Substitutions in a nanobody designed against a SUMO3-like protein

The starting design is a nanobody of 118 residues, modelled against the small ubiquitin-related modifier 3-like protein of the aphid Rhopalosiphum. All structures and effects described here come from a structural model and, though likely, have not been checked by experiment.

Target sequence: MENILNWRHILRSLRNKKVPSEQITLKVLGQDNRVMQFKIGKITQLSKMMSAYCENTGIAYNSVRFRFDGQPVNTIDTPASLKLKEGDIIEVFQQQTGG

Starting nanobody: QVQLVESGGGLVQAGGSLRLSCAASRSPYSVEDMGWYRQAPGKQRELVADIASDGITMYADSVKGRFTIARDNAKNTAYLQMNSLKPEDTAVYYCNAEIDLDVILTLWGQGTQVTVSS

Computed backbone of the complex, before any changes:
């Protein structure tokens, strides 16, 4: 039985879309206990995922922080730099300062 | 926040038909790929049908010729027409969609029960 995700990658490549060569699925867990799932390339900056999360939820990017395994996720981090695995969870927290 | 809203399940006798719908509600984005997976008790979730934004489709062998997937891109909605239903089609059917936001946002519906009685 063929993997449907492989077919989606092939179809996107044929349509001249930019598809990272290797992707993993990450989960973003919000303060409301809701989870969003993203596929991201292993060398793609996590800031792209964090921005997409904020845009889709309506949360201001500068009002939250992202953490993996208790450690801050920086704008230049990638799944590879943090050694993220399929299904890993990135947590979103309110900024403690400010507003 | 984009969510998938599923409808159309229920109880039907073998040989009958059902039509499932899946809408990407409140989406300001075009949905790239939409499809259905199903999961029967004690079994793994399996592909049923998939449709890309340009209309290219893929079906599991077990449903070819009986199920048809279609989409309305203006409404970000997919439809699964299920004909000649068999008891082995009984499962929870989950809609899945992907949105390209420079990363891929992956969405799953809540699941719709389909029960086919003999």
């Amino acid at each position: 039985m063929e993997n449907i995700l492989n077919w989606r990658h092939i179809l996107r490549s044929l349509r001249n879309k930019k598809v990272p060569s290797e992707q993993i699925t990450l989960k973003v867990l919000g303060q409301d206990n809701r989870v969003m799932q993203f596929k991201i390339g292993k060398i793609t900056q996590l800031s792209k995922m964090m921005s997409a999360y904020c845009e889709n939820t309506g949360i201001a990017y500068n009002s939250v922080r992202f953490r993996f395994d208790g450690q801050p996720v920086n704008t230049i981090d990638t799944p590879a730099s943090l050694k993220l695995k399929e299904g890993d969870i990135i947590e979103v927290f309110q900024q403690q300062t400010g507003g | 926040q984009v969510q998938l809203v599923e409808s159309g399940g229920g109880l039907v006798q073998a040989g009958g038909s059902l039509r499932l719908s899946c809408a990407a509600s409140r989406s300001p984005y075009s949905v790239e790929d939409m499809g259905w997976y199903r999961q029967a008790p004690g079994k793994q979730r399996e592909l049923v049908a998939d449709i890309a934004s340009d209309g290219i489709t893929m079906y599991a062998d077990s449903v070819k010729g009986r199920f048809t997937i279609a989409r309305d891109n203006a409404k970000n909605t997919a439809y699964l027409q299920m004909n000649s239903l068999k008891p082995e089609d009984t499962a929870v059917y989950y809609c899945n969609a992907e949105i390209d936001l420079d990363v891929i946002l992956t969405l799953w519906g809540q699941g719709t029960q389909v029960t086919v009685s003999s």

Residues are numbered sequentially along each chain, not by an antibody scheme. The nanobody's CDR3 runs alongside a target strand, where the backbones of I104 and T106 hydrogen-bond to the target's K39 and Q37. The nanobody's V103 and L105 rest on a largely hydrophobic surface around the target's F38, while L101 and Y29 meet a neighbouring helix. Parts of CDR1, CDR2 and the framework touch the target's N-terminal segment, from I4 to K17. Each variant is compared with the best design so far, called the reference, and substitutions are always in the nanobody.

The first variant is T106→V in CDR3, where threonine lies against the target's Q37 and pairs with its backbone. The substitution is predicted to be advantageous. Valine keeps those contacts and also reaches the target's K39, and the nanobody's W108 gains a hydrogen bond to Q37. Exchanging a hydroxyl for a methyl probably preserves the branched shape that favours a strand while better matching the lysine's hydrocarbon stem. This variant becomes the reference.

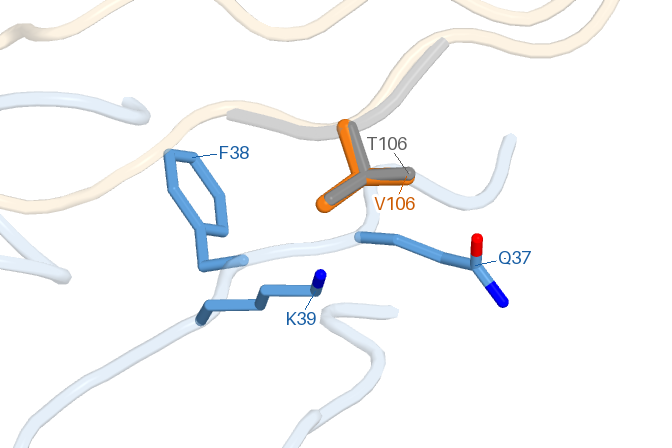
T106→V beside target Q37, F38 and K39, with the old side chain gray, the new one orange and target residues blue. Throughout, dashed lines are the polar contacts of just the one model drawn; the description keeps to bonds found in a majority of the models.

In CDR2, I56→Y replaces an isoleucine that touches the target's L11. Predicted affinity is essentially unchanged. Tyrosine leans on the target's R15 instead and the nanobody's M58 takes over L11, while its E32 loses a salt bridge to K17. The contacts seem merely to be redistributed, and I56 stays.

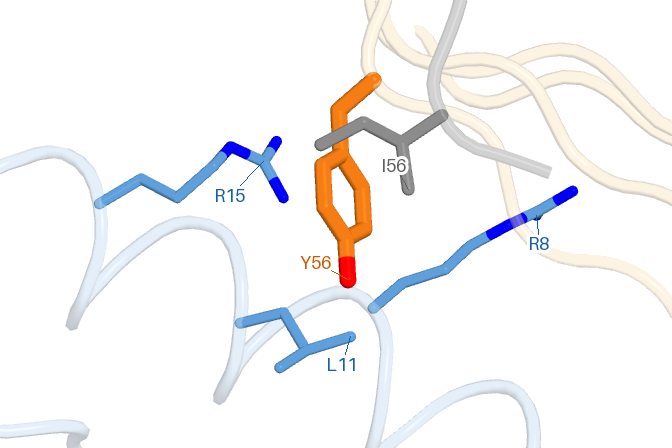
I56→Y with target R8, L11 and R15.

The next variant combines Y29→H, M58→N and L101→F. In the reference, Y29 hydrogen-bonds to the target's E55, M58 touches its W7, and L101 sits on its A52. The modelled interface improves. H29 keeps the hydrogen bond and also lies against E55, and F101 spreads across A52, E55 and N56 of the helix. N58 has no lasting contact, and the nanobody's E32 and L47 let go of the N-terminal segment. Wider coverage of the helix may explain the gain, although this variant cannot separate the three substitutions. All are carried into the new reference.

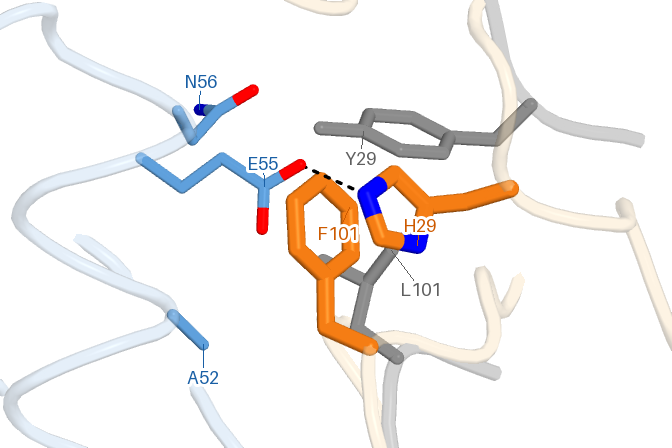
L101→F and Y29→H with target A52, E55 and N56.

V103→M, I104→Y and V106→T are made together. V103 nestles among the target's F38, I40, K48 and M49, I104 lies on K39, and V106 touches Q37 and K39. Predicted affinity decreases sharply. The backbone hydrogen bonds survive, but the nanobody shifts, Y104 turns to the target's N16, and the side chains at 104 and 106 both leave K39. Methionine may also be too long for valine's site. Since several changes could contribute, none can take the blame alone, and the reference stands.

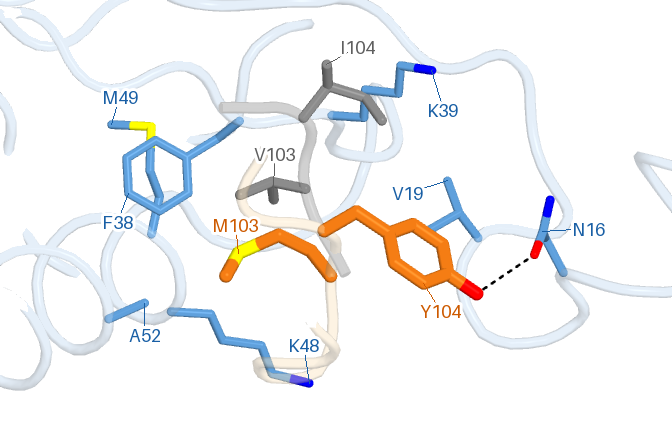
V103→M and I104→Y with target residues including N16, F38, K39 and M49.

E98→Q removes the charge from a CDR3 glutamate that forms a salt bridge with the target's K39. It is predicted to be tolerated, with no clear gain, so E98 is retained. Glutamine only grazes K39, and the nanobody's D50 gains a salt bridge to the target's R12. Either the original ion pair is worth little, as is common near solvent, or the new one compensates.

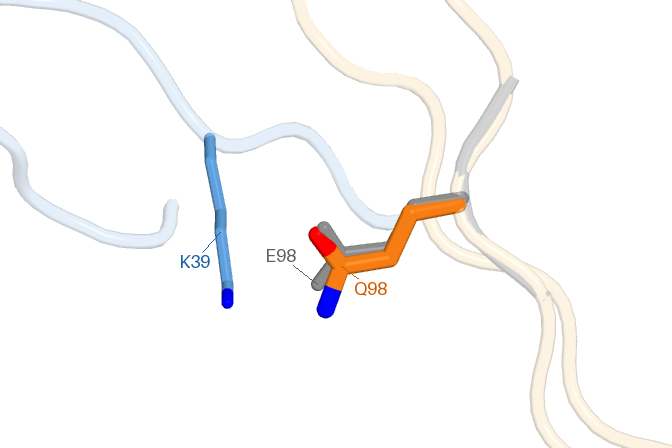
E98→Q near target K39, with the old binder laid onto the new pose.

F101→W enlarges the ring that covers the target's A52, E55 and N56. This is predicted to diminish binding. Tryptophan touches the same residues and adds a hydrogen bond to E55, but the pose moves, the nanobody's H29 loses E55, and its Q1 loses a contact with N56. The larger ring apparently fits at its neighbours' expense.

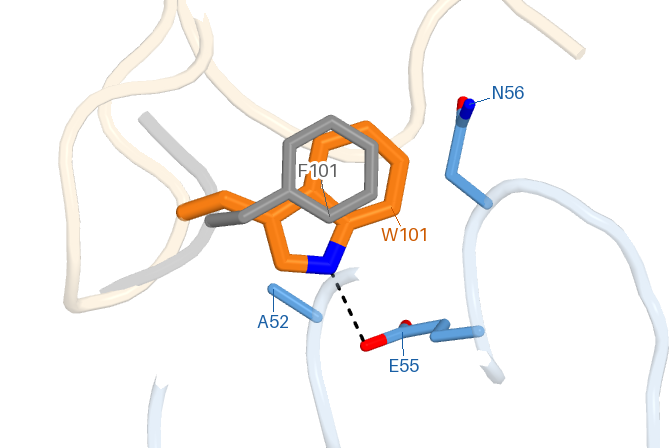
F101→W with target A52, E55 and N56, the old binder laid onto the new pose.

F101→I puts a branched aliphatic side chain on the same stretch of helix. The modelled interface deteriorates severely. Isoleucine reaches only the target's A52, H29 no longer rests against E55, and the salt bridge from the nanobody's D102 to the target's K48 disappears. Hydrophobicity alone seems insufficient without the ring's reach.

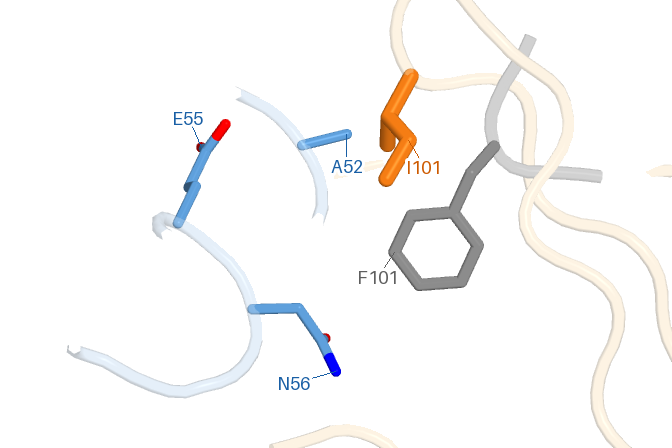
F101→I with target A52, E55 and N56.

V106→E places an acid where valine touches the target's Q37 and K39. The substitution is predicted to be damaging, even though glutamate keeps the backbone pairing and adds a hydrogen bond to Q37 and a salt bridge to K39. Elsewhere, Q1 loses the target's N56. The new polar contacts may not repay the cost of stripping water from a charge and giving up valine's strand preference and nonpolar fit.

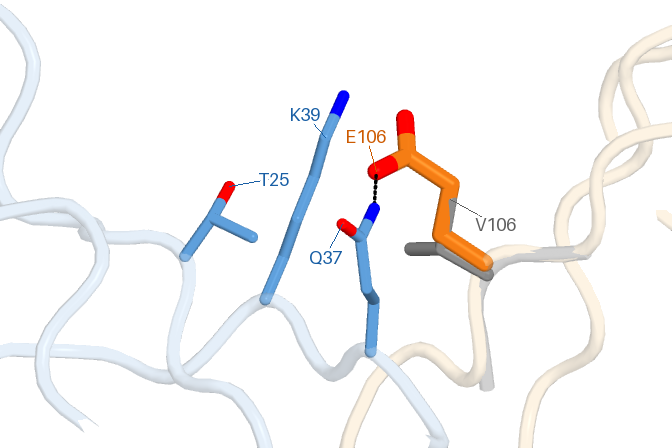
V106→E with target T25, Q37 and K39, the old binder laid onto the new pose.

F101→S exchanges the ring on the target's A52, E55 and N56 for a small polar group. Predicted affinity falls steeply. Serine makes no persistent contact, the nanobody shifts, and the bridge from D102 to the target's K48 is lost. Leaving the helix uncovered probably also loosens the adjoining part of CDR3.

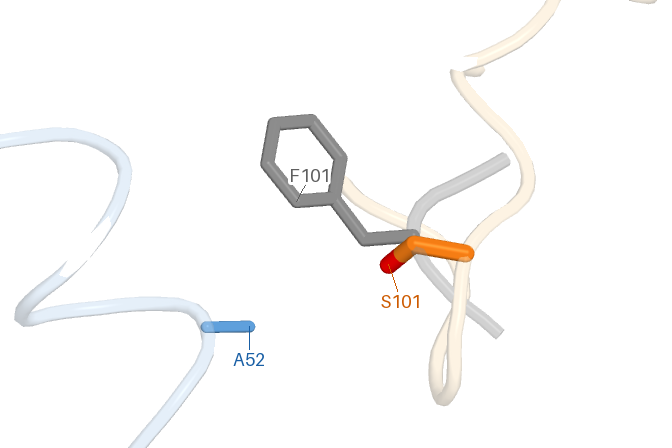
F101→S near target A52, with the old binder laid onto the new pose.

V103→T introduces a hydroxyl among the target's F38, I40, K48 and M49 with little change in shape. It is predicted to be highly damaging. Threonine keeps I40, K48 and M49 but loses F38, and new contacts elsewhere, including I104 with the target's K18, do not compensate. The likely cause is a polar group in a hydrophobic site, and because this substitution is made alone, the sensitivity can be assigned to position 103.

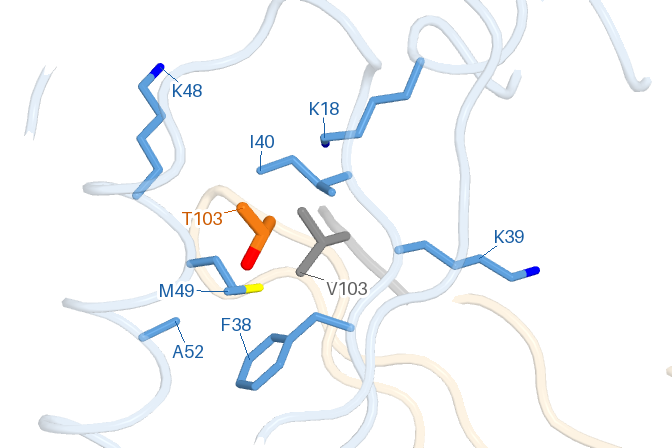
V103→T with target residues including F38, I40, K48 and M49.

Another variant joins H29→Y, S30→T and F101→L. H29 and F101 both contact the target's helix, whereas S30 has no regular partner. Together they are predicted to diminish binding greatly. Y29 keeps histidine's contacts with E55 and T30 stays free, but L101 reaches only A52, and the links from Q1 to N56 and D102 to K48 vanish. The resemblance to F101→I points to the missing ring, without excluding an effect from CDR1.

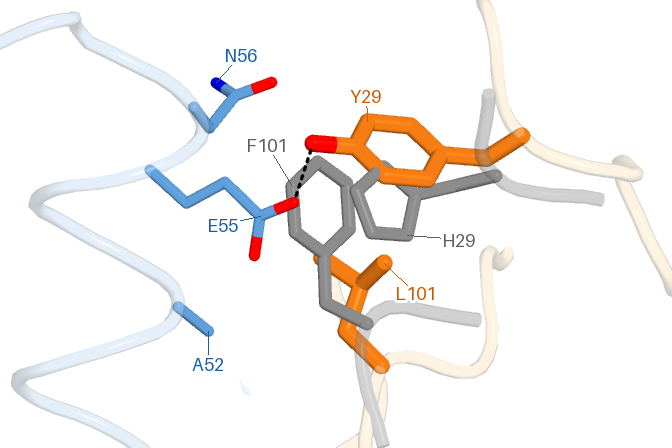
F101→L and H29→Y with target A52, E55 and N56, the old binder laid onto the new pose.

D100→N neutralizes a CDR3 aspartate that only brushes the target's K18. The modelled interface is about as good as before. Asparagine has no steady partner, which suggests that this charge contributes little. The reference keeps D100.

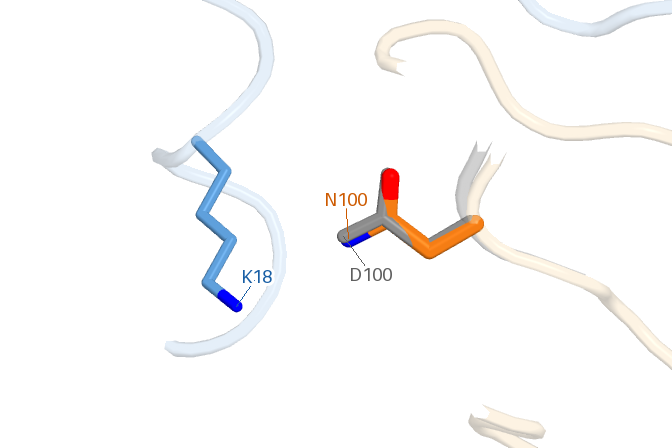
D100→N near target K18, with the old binder laid onto the new pose.

D102→Y replaces the aspartate that lies against the target's K48 and forms a salt bridge with it. Predicted affinity decreases. Tyrosine finds no stable contact, the pose changes, and Q1 leaves the target's N56. A new bridge from the nanobody's D50 to the target's R15 does not make up the loss, so the ion pair with K48 probably helps to seat the loop.

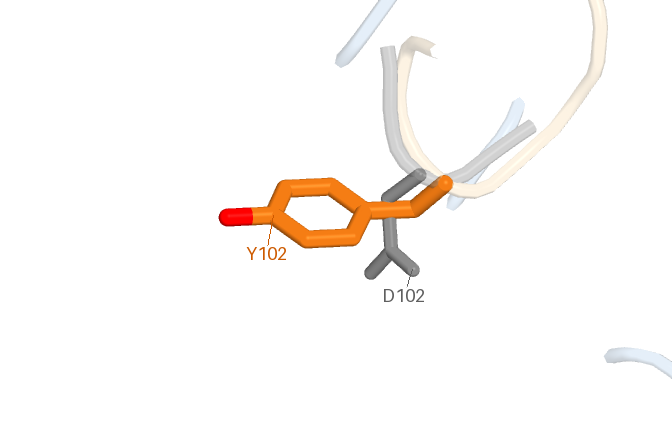
D102→Y, with the old binder laid onto the new pose and no target residue close enough to draw.

E32→K, V103→L and I104→E are introduced at once. E32 has no steady contact in the reference, V103 fills the site beside the target's F38, and I104 covers K39. The combination is predicted to be strongly damaging. K32 remains unengaged and L103 touches the same residues as valine, but E104 holds K39 only through the backbone, and the nanobody shifts. Lost packing at 104 and extra bulk at 103 are both plausible causes.

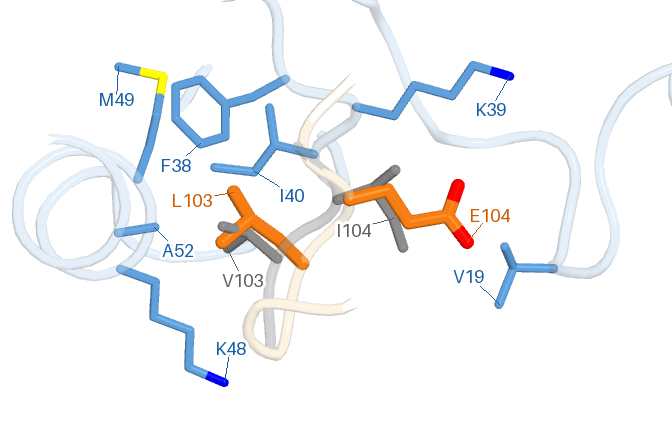
V103→L and I104→E with target residues including F38, K39, I40 and M49, the old binder laid onto the new pose.

E98→R reverses the charge that pairs with the target's K39. The modelled interface deteriorates. Arginine makes only a marginal contact with K39, while D50 and I56 gain contacts with the target's N-terminal segment. As glutamine is tolerated here, an unwelcome positive charge near the lysine is a likelier explanation than loss of the salt bridge.

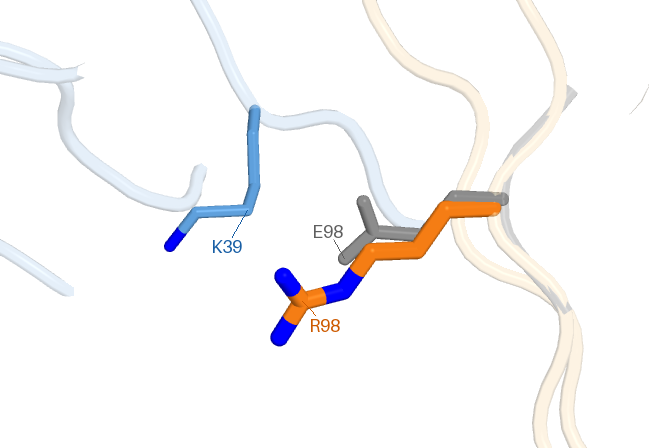
E98→R near target K39, with the old binder laid onto the new pose.

E32→Q, E98→Q and F101→L alter, respectively, an unengaged residue, the partner of the target's K39 and the ring on the helix. Predicted affinity drops markedly. Q32 stays free, Q98 scarcely meets K39, and L101 retains only the target's A52. E98→Q is tolerated alone, so the leucine is the main suspect, though it is not isolated here.

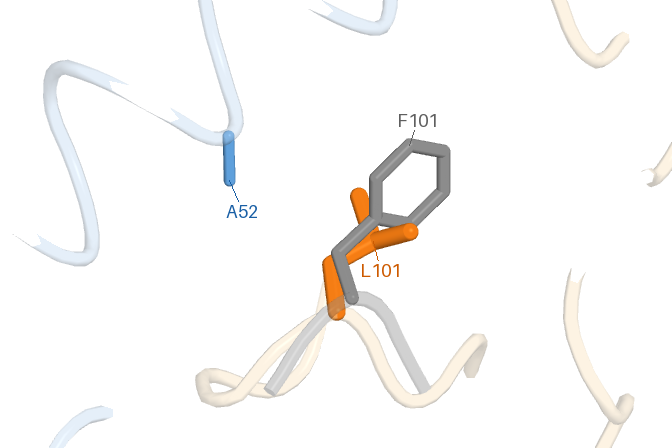
F101→L near target A52, with the old binder laid onto the new pose.

F101→D sets a carboxylate where the ring meets the target's A52, E55 and N56. The substitution is predicted to diminish binding severely. Aspartate gives up that packing and sits close to the like charge of E55, while the nanobody's V2 loses its backbone hydrogen bond to N56. Repulsion probably adds to the cost of uncovering the helix.

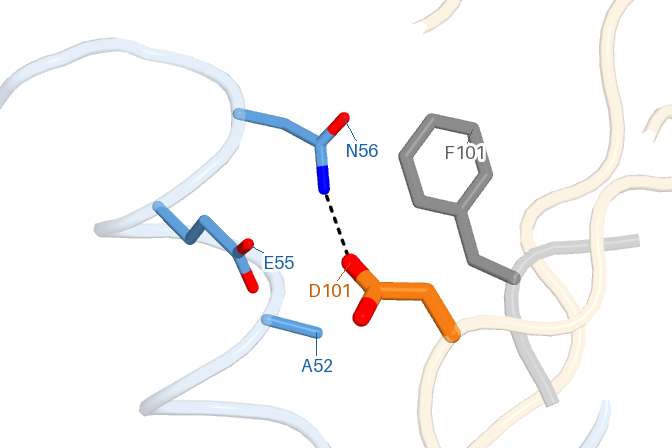
F101→D with target A52, E55 and N56.

F101→I, D102→E and V103→W change consecutive residues that contact the target's helix, its K48 and the site beside its F38. The variant is predicted to be very damaging. The model cannot place it on the target with confidence, so no new contacts can be described. F101→I is already costly alone, and tryptophan may well be too large for position 103.

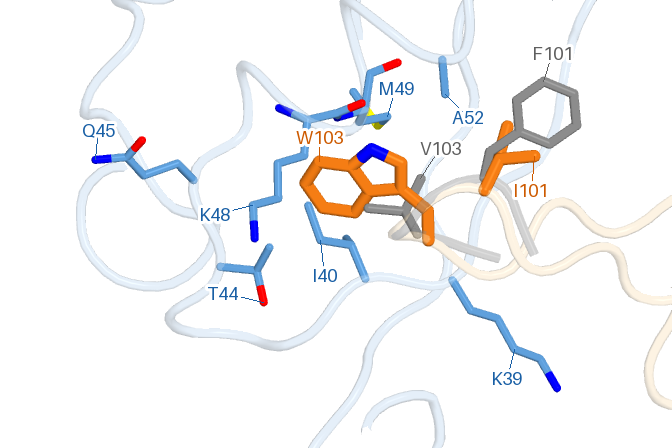
V103→W and F101→I with target residues including I40, K48, M49 and A52, the variant laid onto the earlier design's pose.

F101→H offers a smaller, polar ring in place of the one spanning the target's A52, E55 and N56. Predicted affinity decreases greatly. Histidine touches A52 and E55 and hydrogen-bonds to the latter, but misses N56, and D102 loses its bridge to the target's K48. As with tryptophan, an added hydrogen bond seems a poor substitute for phenylalanine's fit.

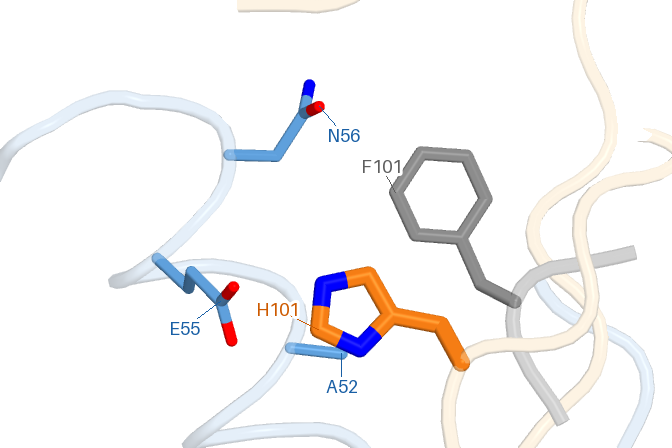
F101→H with target A52, E55 and N56.

The best design overall is therefore the reference carrying Y29→H, M58→N, L101→F and T106→V. These substitutions together are predicted to boost binding greatly over the start, and the interface is modelled with confidence.

Final nanobody: QVQLVESGGGLVQAGGSLRLSCAASRSPHSVEDMGWYRQAPGKQRELVADIASDGITNYADSVKGRFTIARDNAKNTAYLQMNSLKPEDTAVYYCNAEIDFDVILVLWGQGTQVTVSS

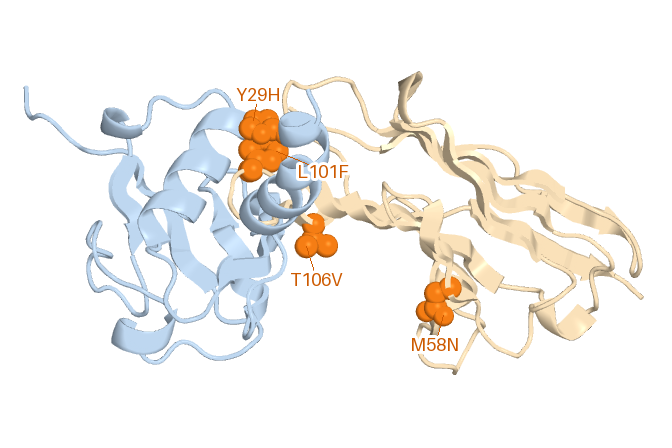
The final complex, with the target pale blue, the nanobody pale orange and side chains that differ from the start as orange spheres.

Against this target, the predictions favour a CDR3 that pairs with the strand at Q37 and K39 and covers the adjacent helix, without depending on steady contacts with the N-terminal segment. The backbones of nanobody positions 104 and 106 make the pairing. Valine is preferred at 106, and the isoleucine at 104 and the leucine at 105, which rests on the target's M36 and F38, complete a nonpolar stretch. Position 103 is best served by a compact hydrophobic side chain, valine, among the target's F38, I40, K48 and M49. Position 101 favours phenylalanine across the target's A52, E55 and N56, with the nanobody's H29, Q1 and V2 alongside, and position 102 favours aspartate opposite K48.

The predictions argue against a smaller, more polar or bulkier residue at 101, a hydroxyl at 103, tyrosine at 102, an acid at 106 and a positive charge at 98. Larger residues at 103 and replacements at 104 also fare badly, though only in combinations. Positions 56 and 100 show some freedom, as does 98 for a neutral side chain. Overall, the model rewards a close nonpolar fit more than extra hydrogen bonds or salt bridges.